The binder covers a surface of dihydrofolate reductase from Mycoplasmatota where a helix and neighbouring loops present aromatic and aliphatic side chains among many charged ones, with two strands contributing as well. The binder is a helical miniprotein of 88 residues. Every structure and binding effect described here comes from computation, and none is measured.

Target sequence: MIKLIVATDKNNLIGNVDKMPWRIKEEFEHFRNTTISHSLLFGRTTFLGLPGKLDKRTIYVLSEQTLDNCITIHNETELKNLFAKFKTNNEVLFIAGGKSIYEKYFEYADELLISRVDGDYQGNVYLNLNLSNYEVIKKQKFEKFVVETYKRIQKTH

Starting binder sequence: SEEEKKELEDEVFEELVKLVDEFAKYNPDSKDPAILQNILFAAMIFGLNDELEEAVKEVFADKPEEKYQEMKTEFIELLKKMDELENQ

Predicted complex (target, then binder):
Amino acid sequence: MIKLIVATDKNNLIGNVDKMPWRIKEEFEHFRNTTISHSLLFGRTTFLGLPGKLDKRTIYVLSEQTLDNCITIHNETELKNLFAKFKTNNEVLFIAGGKSIYEKYFEYADELLISRVDGDYQGNVYLNLNLSNYEVIKKQKFEKFVVETYKRIQKTH
Amino acid sequence: SEEEKKELEDEVFEELVKLVDEFAKYNPDSKDPAILQNILFAAMIFGLNDELEEAVKEVFADKPEEKYQEMKTEFIELLKKMDELENQ
Repeated sequence: MIKLIVATDKNNLIGNVDKMPWRIKEEFEHFRNTTISHSLLFGRTTFLGLPGKLDKRTIYVLSEQTLDNCITIHNETELKNLFAKFKTNNEVLFIAGGKSIYEKYFEYADELLISRVDGDYQGNVYLNLNLSNYEVIKKQKFEKFVVETYKRIQKTH
Repeated sequence: SEEEKKELEDEVFEELVKLVDEFAKYNPDSKDPAILQNILFAAMIFGLNDELEEAVKEVFADKPEEKYQEMKTEFIELLKKMDELENQ
């Protein structure tokens, strides 16, 4: 199973320079509770911006250079093999960012978990996904955000 | 009760955010406040560990003033409290 997990504001904002634009405790708890004991896929830049070693998850990072404290995926061929593995096993891989990883690989995900945070925020990193092949199948409301679960539209003729 | 635990967790989180904001007021042109905030988020998402605690100490390593050392100590203590509450 391949999933994508991301939080955006109403304008698809996901970042402000090198930090998240909002500080919503329950949204961090949602990310933790959703991803714990599963695998995460990060891009190199996003991974190198994280402090310290990340516990309780298997971390995959797309990077030409081998990195410490993760499983490095060095190229597109290795990445497609990783996706093929998770399509056929009982484990979950979360595509977890950043912008280029989301935009380039979101269509590999069977489900998209998109938190829509309330409020107006300042930032400079925006997510541009064409969701026309996905439909919302579930909404879970929290005090300051809504988690929308998208599933790929299955066209039957 | 679960409601009392959630209220205490919310209070600890708010105190951590206030410390990040106070640190940022003293360091308006530095990336260190963003680093400290990212440590908080990593502790929430992945859990507190020795590497994250050392990362906090590194943010304060070149700030010997008493106010910064008190902020460092309080930030680490609040992170440990949050981690304990999440594991109970």

At the start, the binder's first helix lies against the target's Arg23, Lys25 and Phe28. Its second helix reaches from the target's Asp18 across Phe28 and Phe31 to Pro51, Leu54 and Arg57. Each round makes one or more swaps in the parent, the best design so far, and compares the variant with it.

Round 1 tries Lys81→Leu, and predicted affinity shows no real departure from the parent. Neither side chain at this position in the binder's fourth helix keeps a steady contact with the target. Elsewhere, binder Met44 gains a backbone hydrogen bond to target Arg32, without evident benefit. The parent stays.

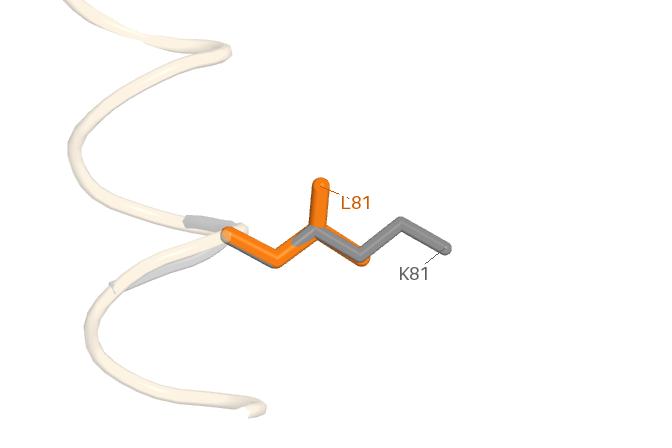
Lys81→Leu is shown with the old side chain gray and the new one orange; target residues, blue in these close-ups, are too distant to be drawn here. Dashes in these pictures mark polar contacts in a single prediction; a bond that most other predictions lack is treated as absent in the text.

Round 2 tries Asn38→Leu, and the variant's predicted affinity is lower than the parent's. The asparagine, in the binder's second helix, hydrogen-bonds to the backbone of target Asp18. Leucine's side chain cannot do this and only brushes target Gly49 and Pro51, apparently a poor exchange. The swap is dropped.

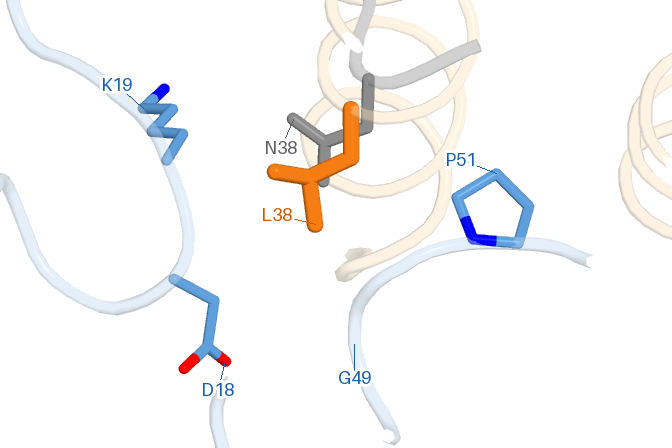
Asn38→Leu is shown with target Asp18, Lys19, Gly49 and Pro51.

Round 3 tries Phe13→His, with greatly weakened binding as the predicted consequence. From the binder's first helix, phenylalanine rests against target Arg23, Lys25 and Phe28, where it can meet both an aromatic ring and the hydrocarbon stems of charged side chains. The histidine variant cannot be placed reliably on the target, perhaps because its ring is smaller and more polar. Phe13 stays.

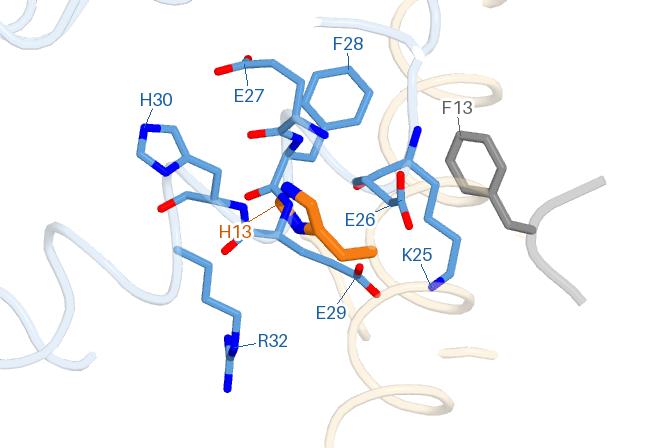
Phe13→His, laid onto the parent's pose, is shown with target Lys25 through His30 and Arg32.

Round 4 tries Phe13→Met, and predicted affinity shows a steep decline from the parent. Again no trustworthy binding arrangement emerges. Methionine is hydrophobic but flexible, so the patch formed by target Arg23, Lys25 and Phe28 seems to need a broad, flat, nonpolar face. The parent is unchanged.

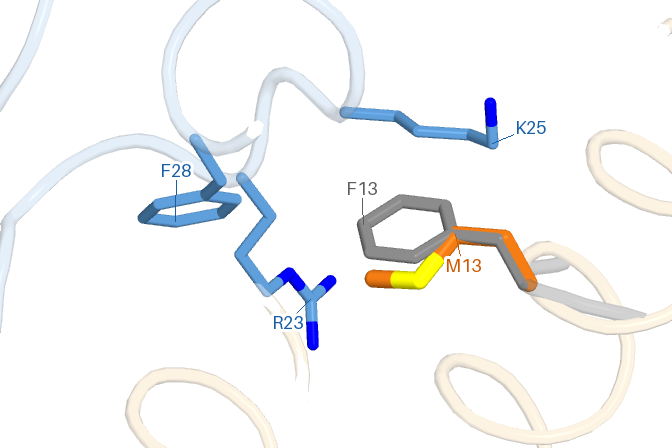
Phe13→Met, laid onto the parent's pose, is shown with target Arg23, Lys25 and Phe28.

Round 5 tries Phe46→Ile, and the variant's computed affinity is far below the parent's. This second-helix phenylalanine nestles against target Leu40, Leu54 and Arg57. With isoleucine, the binder's placement becomes uncertain; the shorter, branched side chain probably cannot fill the same space. Phe46 is retained.

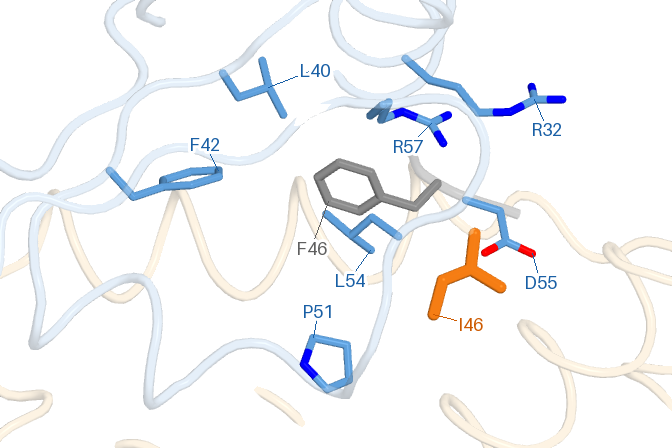
Phe46→Ile is shown with target Arg32, Leu40, Phe42, Pro51, Leu54, Asp55 and Arg57.

Round 6 tries Phe41→Ala, and the predicted consequence is strengthened binding. The ring, also on the second helix, touches target Arg23 and Phe28. Alanine keeps only the Phe28 contact, while binder Phe46 now reaches target Phe31. Removing bulk may let the helix settle more comfortably, so a side chain that touches the target is not necessarily helping. This variant becomes the parent.

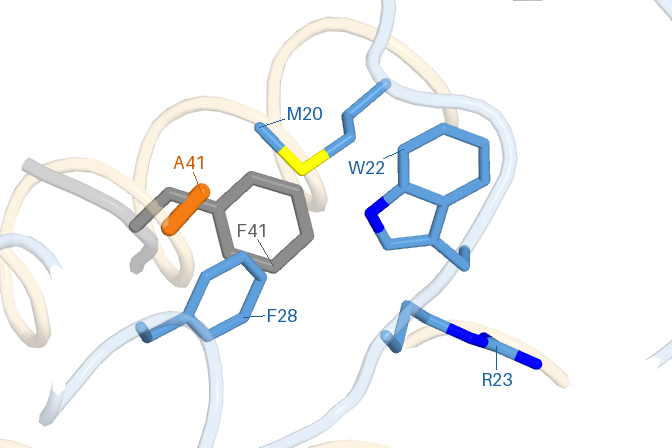
Phe41→Ala is shown with target Met20, Trp22, Arg23 and Phe28.

Round 7 tries Asp32→Leu + Asn38→Leu, and predicted affinity declines from the new parent. Binder position 32 has no lasting target contact either way. Position 38 exchanges its hydrogen bond to target Asp18 and its contact with Lys19 for packing against Pro51. Binder Ala41 gains target Met20, but binder Phe46 loses target Phe31. The lost hydrogen bond is a plausible cause, though this pair cannot establish it. Neither swap is kept.

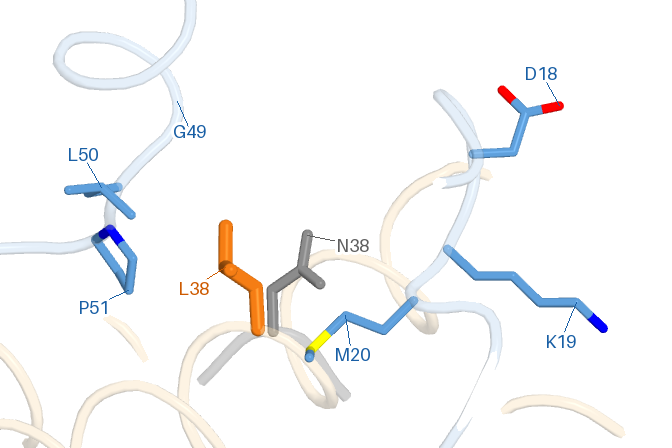
Asn38→Leu is shown with target Asp18, Lys19, Met20, Gly49, Leu50 and Pro51.

Round 8 tries Val20→Ile + Gln37→Asn, and the variant's modelled affinity is lower than the parent's. Isoleucine in the first helix grazes target Arg23, just as valine does. In the second helix, shortening glutamine to asparagine trades a hydrogen bond to the backbone of target Met20 for one to Arg23. Binder Phe46 gains target Leu50, while binder Met44 and Glu51 lose target Lys25 and Lys53, respectively. Glutamine's reach may matter, but the effects cannot be separated. Both swaps are discarded.

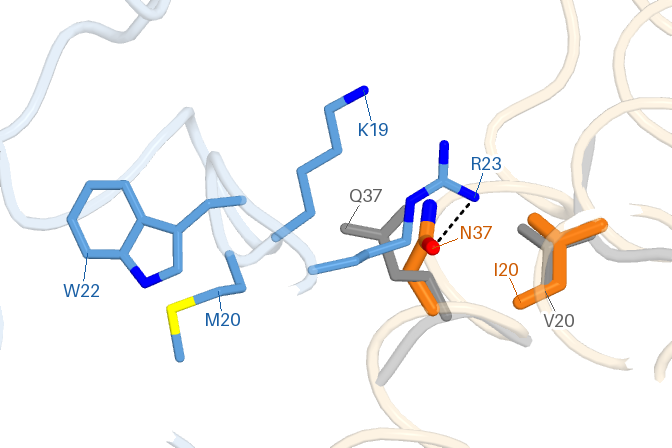
Val20→Ile + Gln37→Asn is shown with target Lys19, Met20, Trp22 and Arg23.

Round 9 tries Asn38→Leu alone on the Ala41 parent, with weakened binding as the predicted result. Leucine gives up target Asp18 and Lys19 for a faint touch on Met20. Binder Ala34 picks up target Asp18, but binder Met44 and Phe46 lose target Lys25 and Phe31, respectively. Leucine finds different neighbours in each attempt and always lacks the backbone hydrogen bond, which suggests that this bond helps position the helix. Asn38 stays.

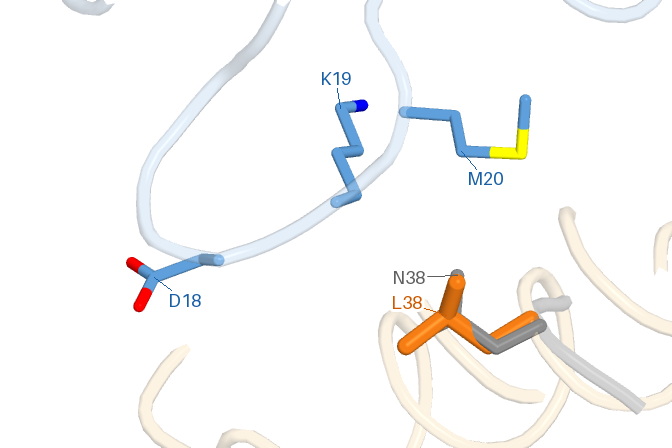
Asn38→Leu is shown with target Asp18, Lys19 and Met20.

Round 10 tries Glu9→Met + Phe13→Val, and predicted affinity falls far below the parent's. The pair removes the first-helix glutamate that forms a salt bridge with target Lys25, along with the ring lying against Arg23, Lys25 and Phe28. No dependable pose results. Earlier rounds suggest that losing Phe13 could suffice, leaving the effect of Met9 unknown. The parent stands.

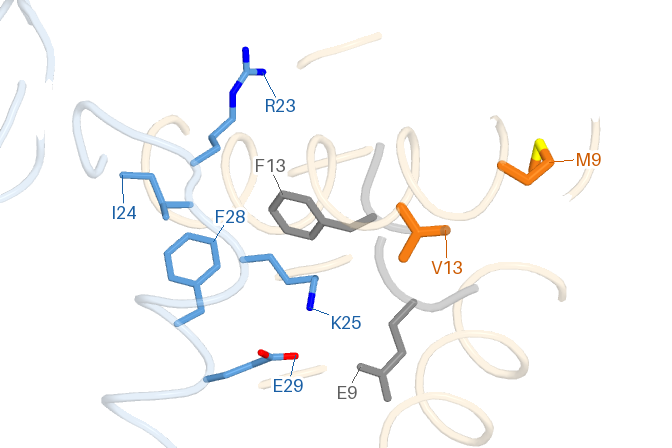
Glu9→Met + Phe13→Val, laid onto the parent's pose, is shown with target Arg23, Ile24, Lys25, Phe28 and Glu29.

Round 11 tries Glu9→Lys, and the variant's expected affinity is lower than the parent's. The glutamate pairs with target Lys25 but also sits near the like-charged target Glu29. Lysine merely lies against Lys25, and the salt bridges from binder Lys6 to target Glu26 and from binder Glu86 to target Arg32 disappear. The attraction to Lys25 seems to be worth more than relief from Glu29. Glu9 remains.

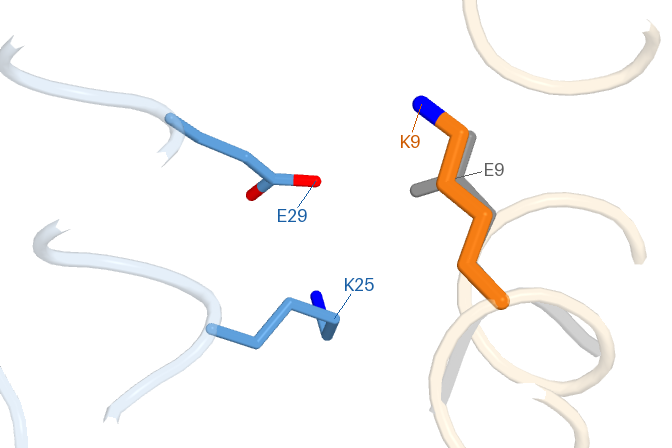
Glu9→Lys is shown with target Lys25 and Glu29.

Round 12 tries Pro28→Gly, and the predicted consequence is weaker binding. Neither residue in this binder loop holds a contact with the target, so the interface does not explain the result. Glycine might loosen a loop that proline stiffens. The proline is kept.

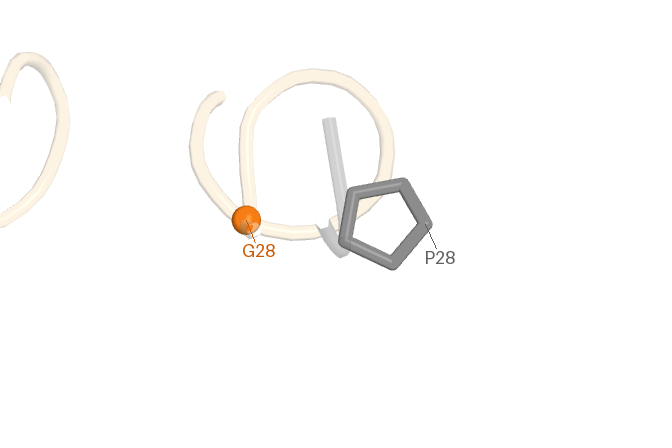
Pro28→Gly is shown with no target residue near enough to draw.

Round 13 tries Val17→Asp + Glu86→Gln, and predicted affinity improves over the parent. In the first helix, aspartate turns a nonpolar contact with target Arg23 into a salt bridge. In the fourth, glutamine removes a like-charge approach to target Glu29 but sacrifices the salt bridge to Arg32, touching both only lightly. Binder Val20 now lies against target Arg23 and binder Gln37 hydrogen-bonds to it, while binder Met44 and Phe46 lose target Lys25 and Phe31, respectively. Better charge matching is a reasonable explanation, but neither swap can be credited alone. Both enter the new parent.

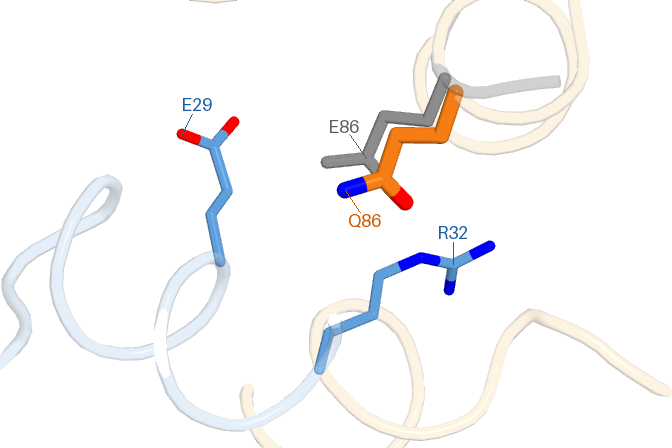
Glu86→Gln is shown with target Glu29 and Arg32.

Round 14 tries Ile35→Arg, and the variant's predicted affinity is about the same as the parent's. Although this position belongs to the binder's second helix, neither side chain steadily engages the target, which probably explains why so different a residue is tolerated. The swap is not carried forward.

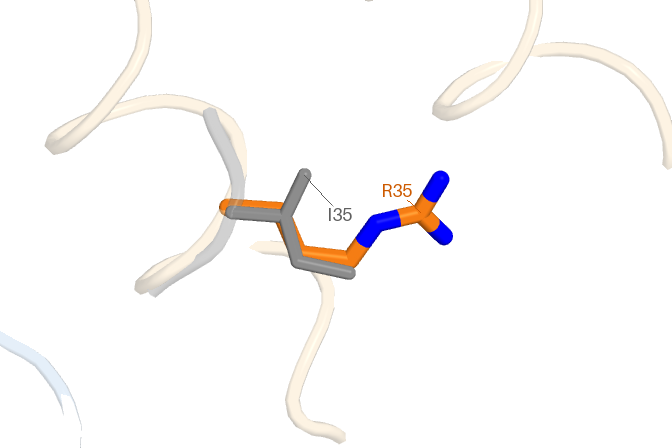
Ile35→Arg is shown with no target residue within drawing distance.

Round 15 tries Lys63→His, and binding is predicted to be essentially preserved. This binder loop position makes no persistent target contact before or after the swap, so there is little at the interface for it to alter. The parent keeps its lysine.

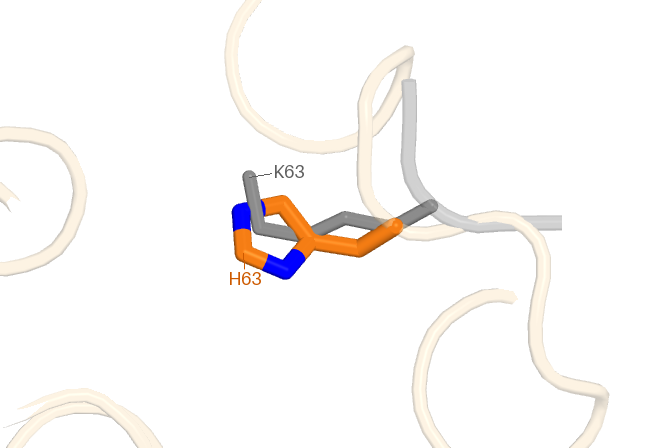
Lys63→His is shown without target residues, as none is close enough.

Round 16 tries Ala42→Val, and computed affinity shows an improvement over the parent. Alanine in the second helix touches only target Pro51, whereas valine also reaches Leu50 and Leu54. Its extra methyl groups appear to fill spare room against this hydrophobic loop. Neighbouring binder positions thus differ, with 41 benefiting from less bulk and 42 from a little more. The variant becomes the parent.

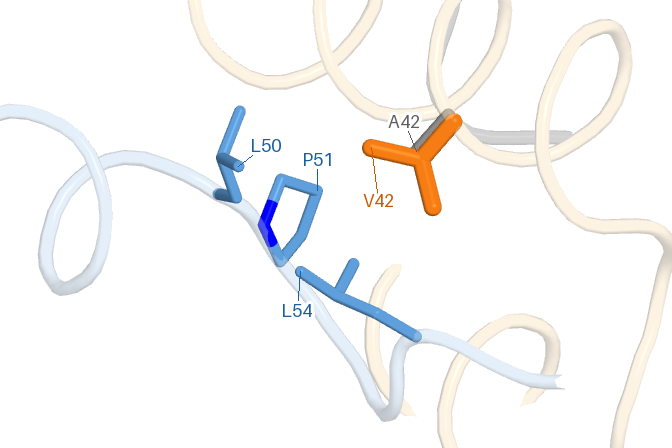
Ala42→Val is shown with target Leu50, Pro51 and Leu54.

Round 17 tries Leu52→Lys, and the variant's predicted affinity is much lower than the parent's. The leucine, in the binder's third helix, leans on target Pro51. With lysine, no convincing bound arrangement is found. A charge is probably costly beside the nonpolar proline ring, and it may also disturb the binder's own packing. Leu52 stays.

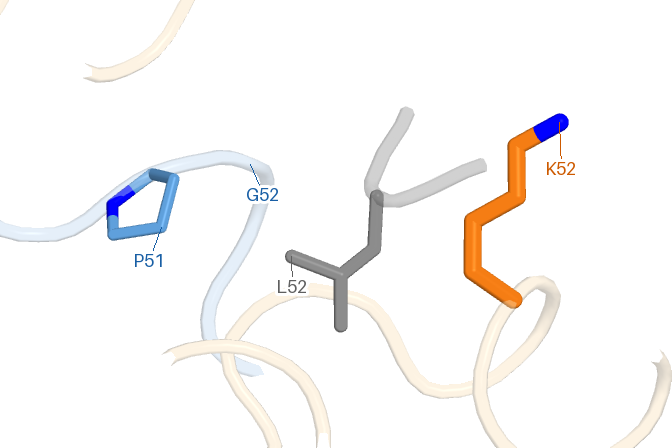
Leu52→Lys, laid onto the parent's pose, is shown with target Pro51 and Gly52.

Round 18 tries Ala41→Tyr + Met44→Phe, with sharply weakened binding as the predicted consequence. Both second-helix positions keep their contact with target Phe28. Tyrosine adds target Met20, and phenylalanine adds Lys25, Glu29 and Arg32. Yet binder Phe13 and Val20 lose target Arg23, binder Lys6 switches from target Glu26 to Glu29, and binder Glu9 and Ile45 pick up target Arg32. The rings seem to shift the binder out of its earlier fit. That agrees with round 6, although neither swap is isolated here. Both are dropped.

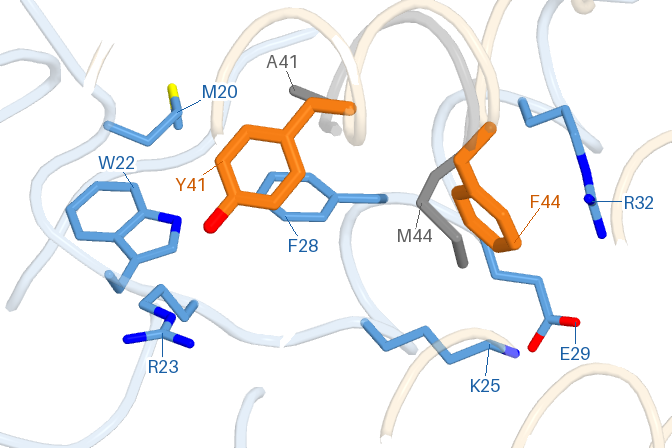
Ala41→Tyr + Met44→Phe is shown with target Met20, Trp22, Arg23, Lys25, Phe28, Glu29 and Arg32.

The best design overall is the parent from round 16, carrying Val17→Asp + Phe41→Ala + Ala42→Val + Glu86→Gln. It is predicted to bind far better than the starting design, and its interface is modelled with confidence.

Final binder sequence: SEEEKKELEDEVFEELDKLVDEFAKYNPDSKDPAILQNILAVAMIFGLNDELEEAVKEVFADKPEEKYQEMKTEFIELLKKMDELQNQ

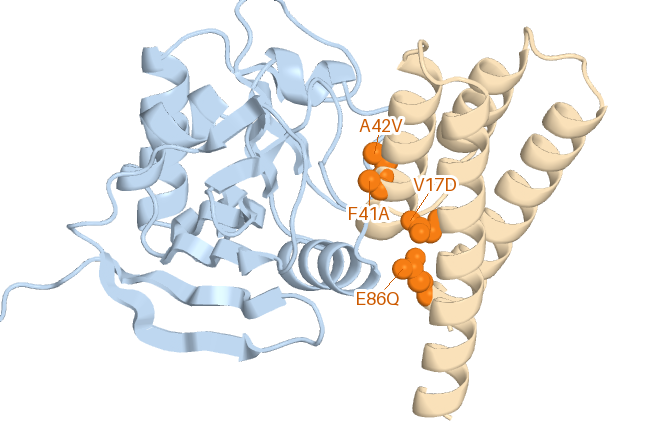
The final complex is shown with the target pale blue, the binder pale orange and the side chains that differ from the start as orange spheres.

For this target, the predictions favor a hydrophobic centre with carefully sized side chains. Binder Phe13 supplies an aromatic face for target Arg23, Lys25 and Phe28, and binder Phe46 supplies another for target Leu40, Leu54 and Arg57. Around target Pro51, the preferred binder residues are a compact valine at 42 and a nonpolar leucine at 52. Beside target Phe28, they are a small alanine at 41 and, less certainly, methionine at 44. Binder Ile45 also meets target Phe28 and Phe31, but is never varied.

Around that centre, the predictions favor polar groups with specific partners: binder Asn38 for the backbone of target Asp18, and binder Glu9 for target Lys25. Binder Gln37 and Asp17 near target Arg23, and a neutral Gln86 near target Glu29 and Arg32, are supported only by paired swaps. The changes to avoid are replacing either anchoring phenylalanine, crowding binder positions 41 and 44 with rings, putting leucine at 38 or glycine at 28, and placing a positive charge at 9 or 52.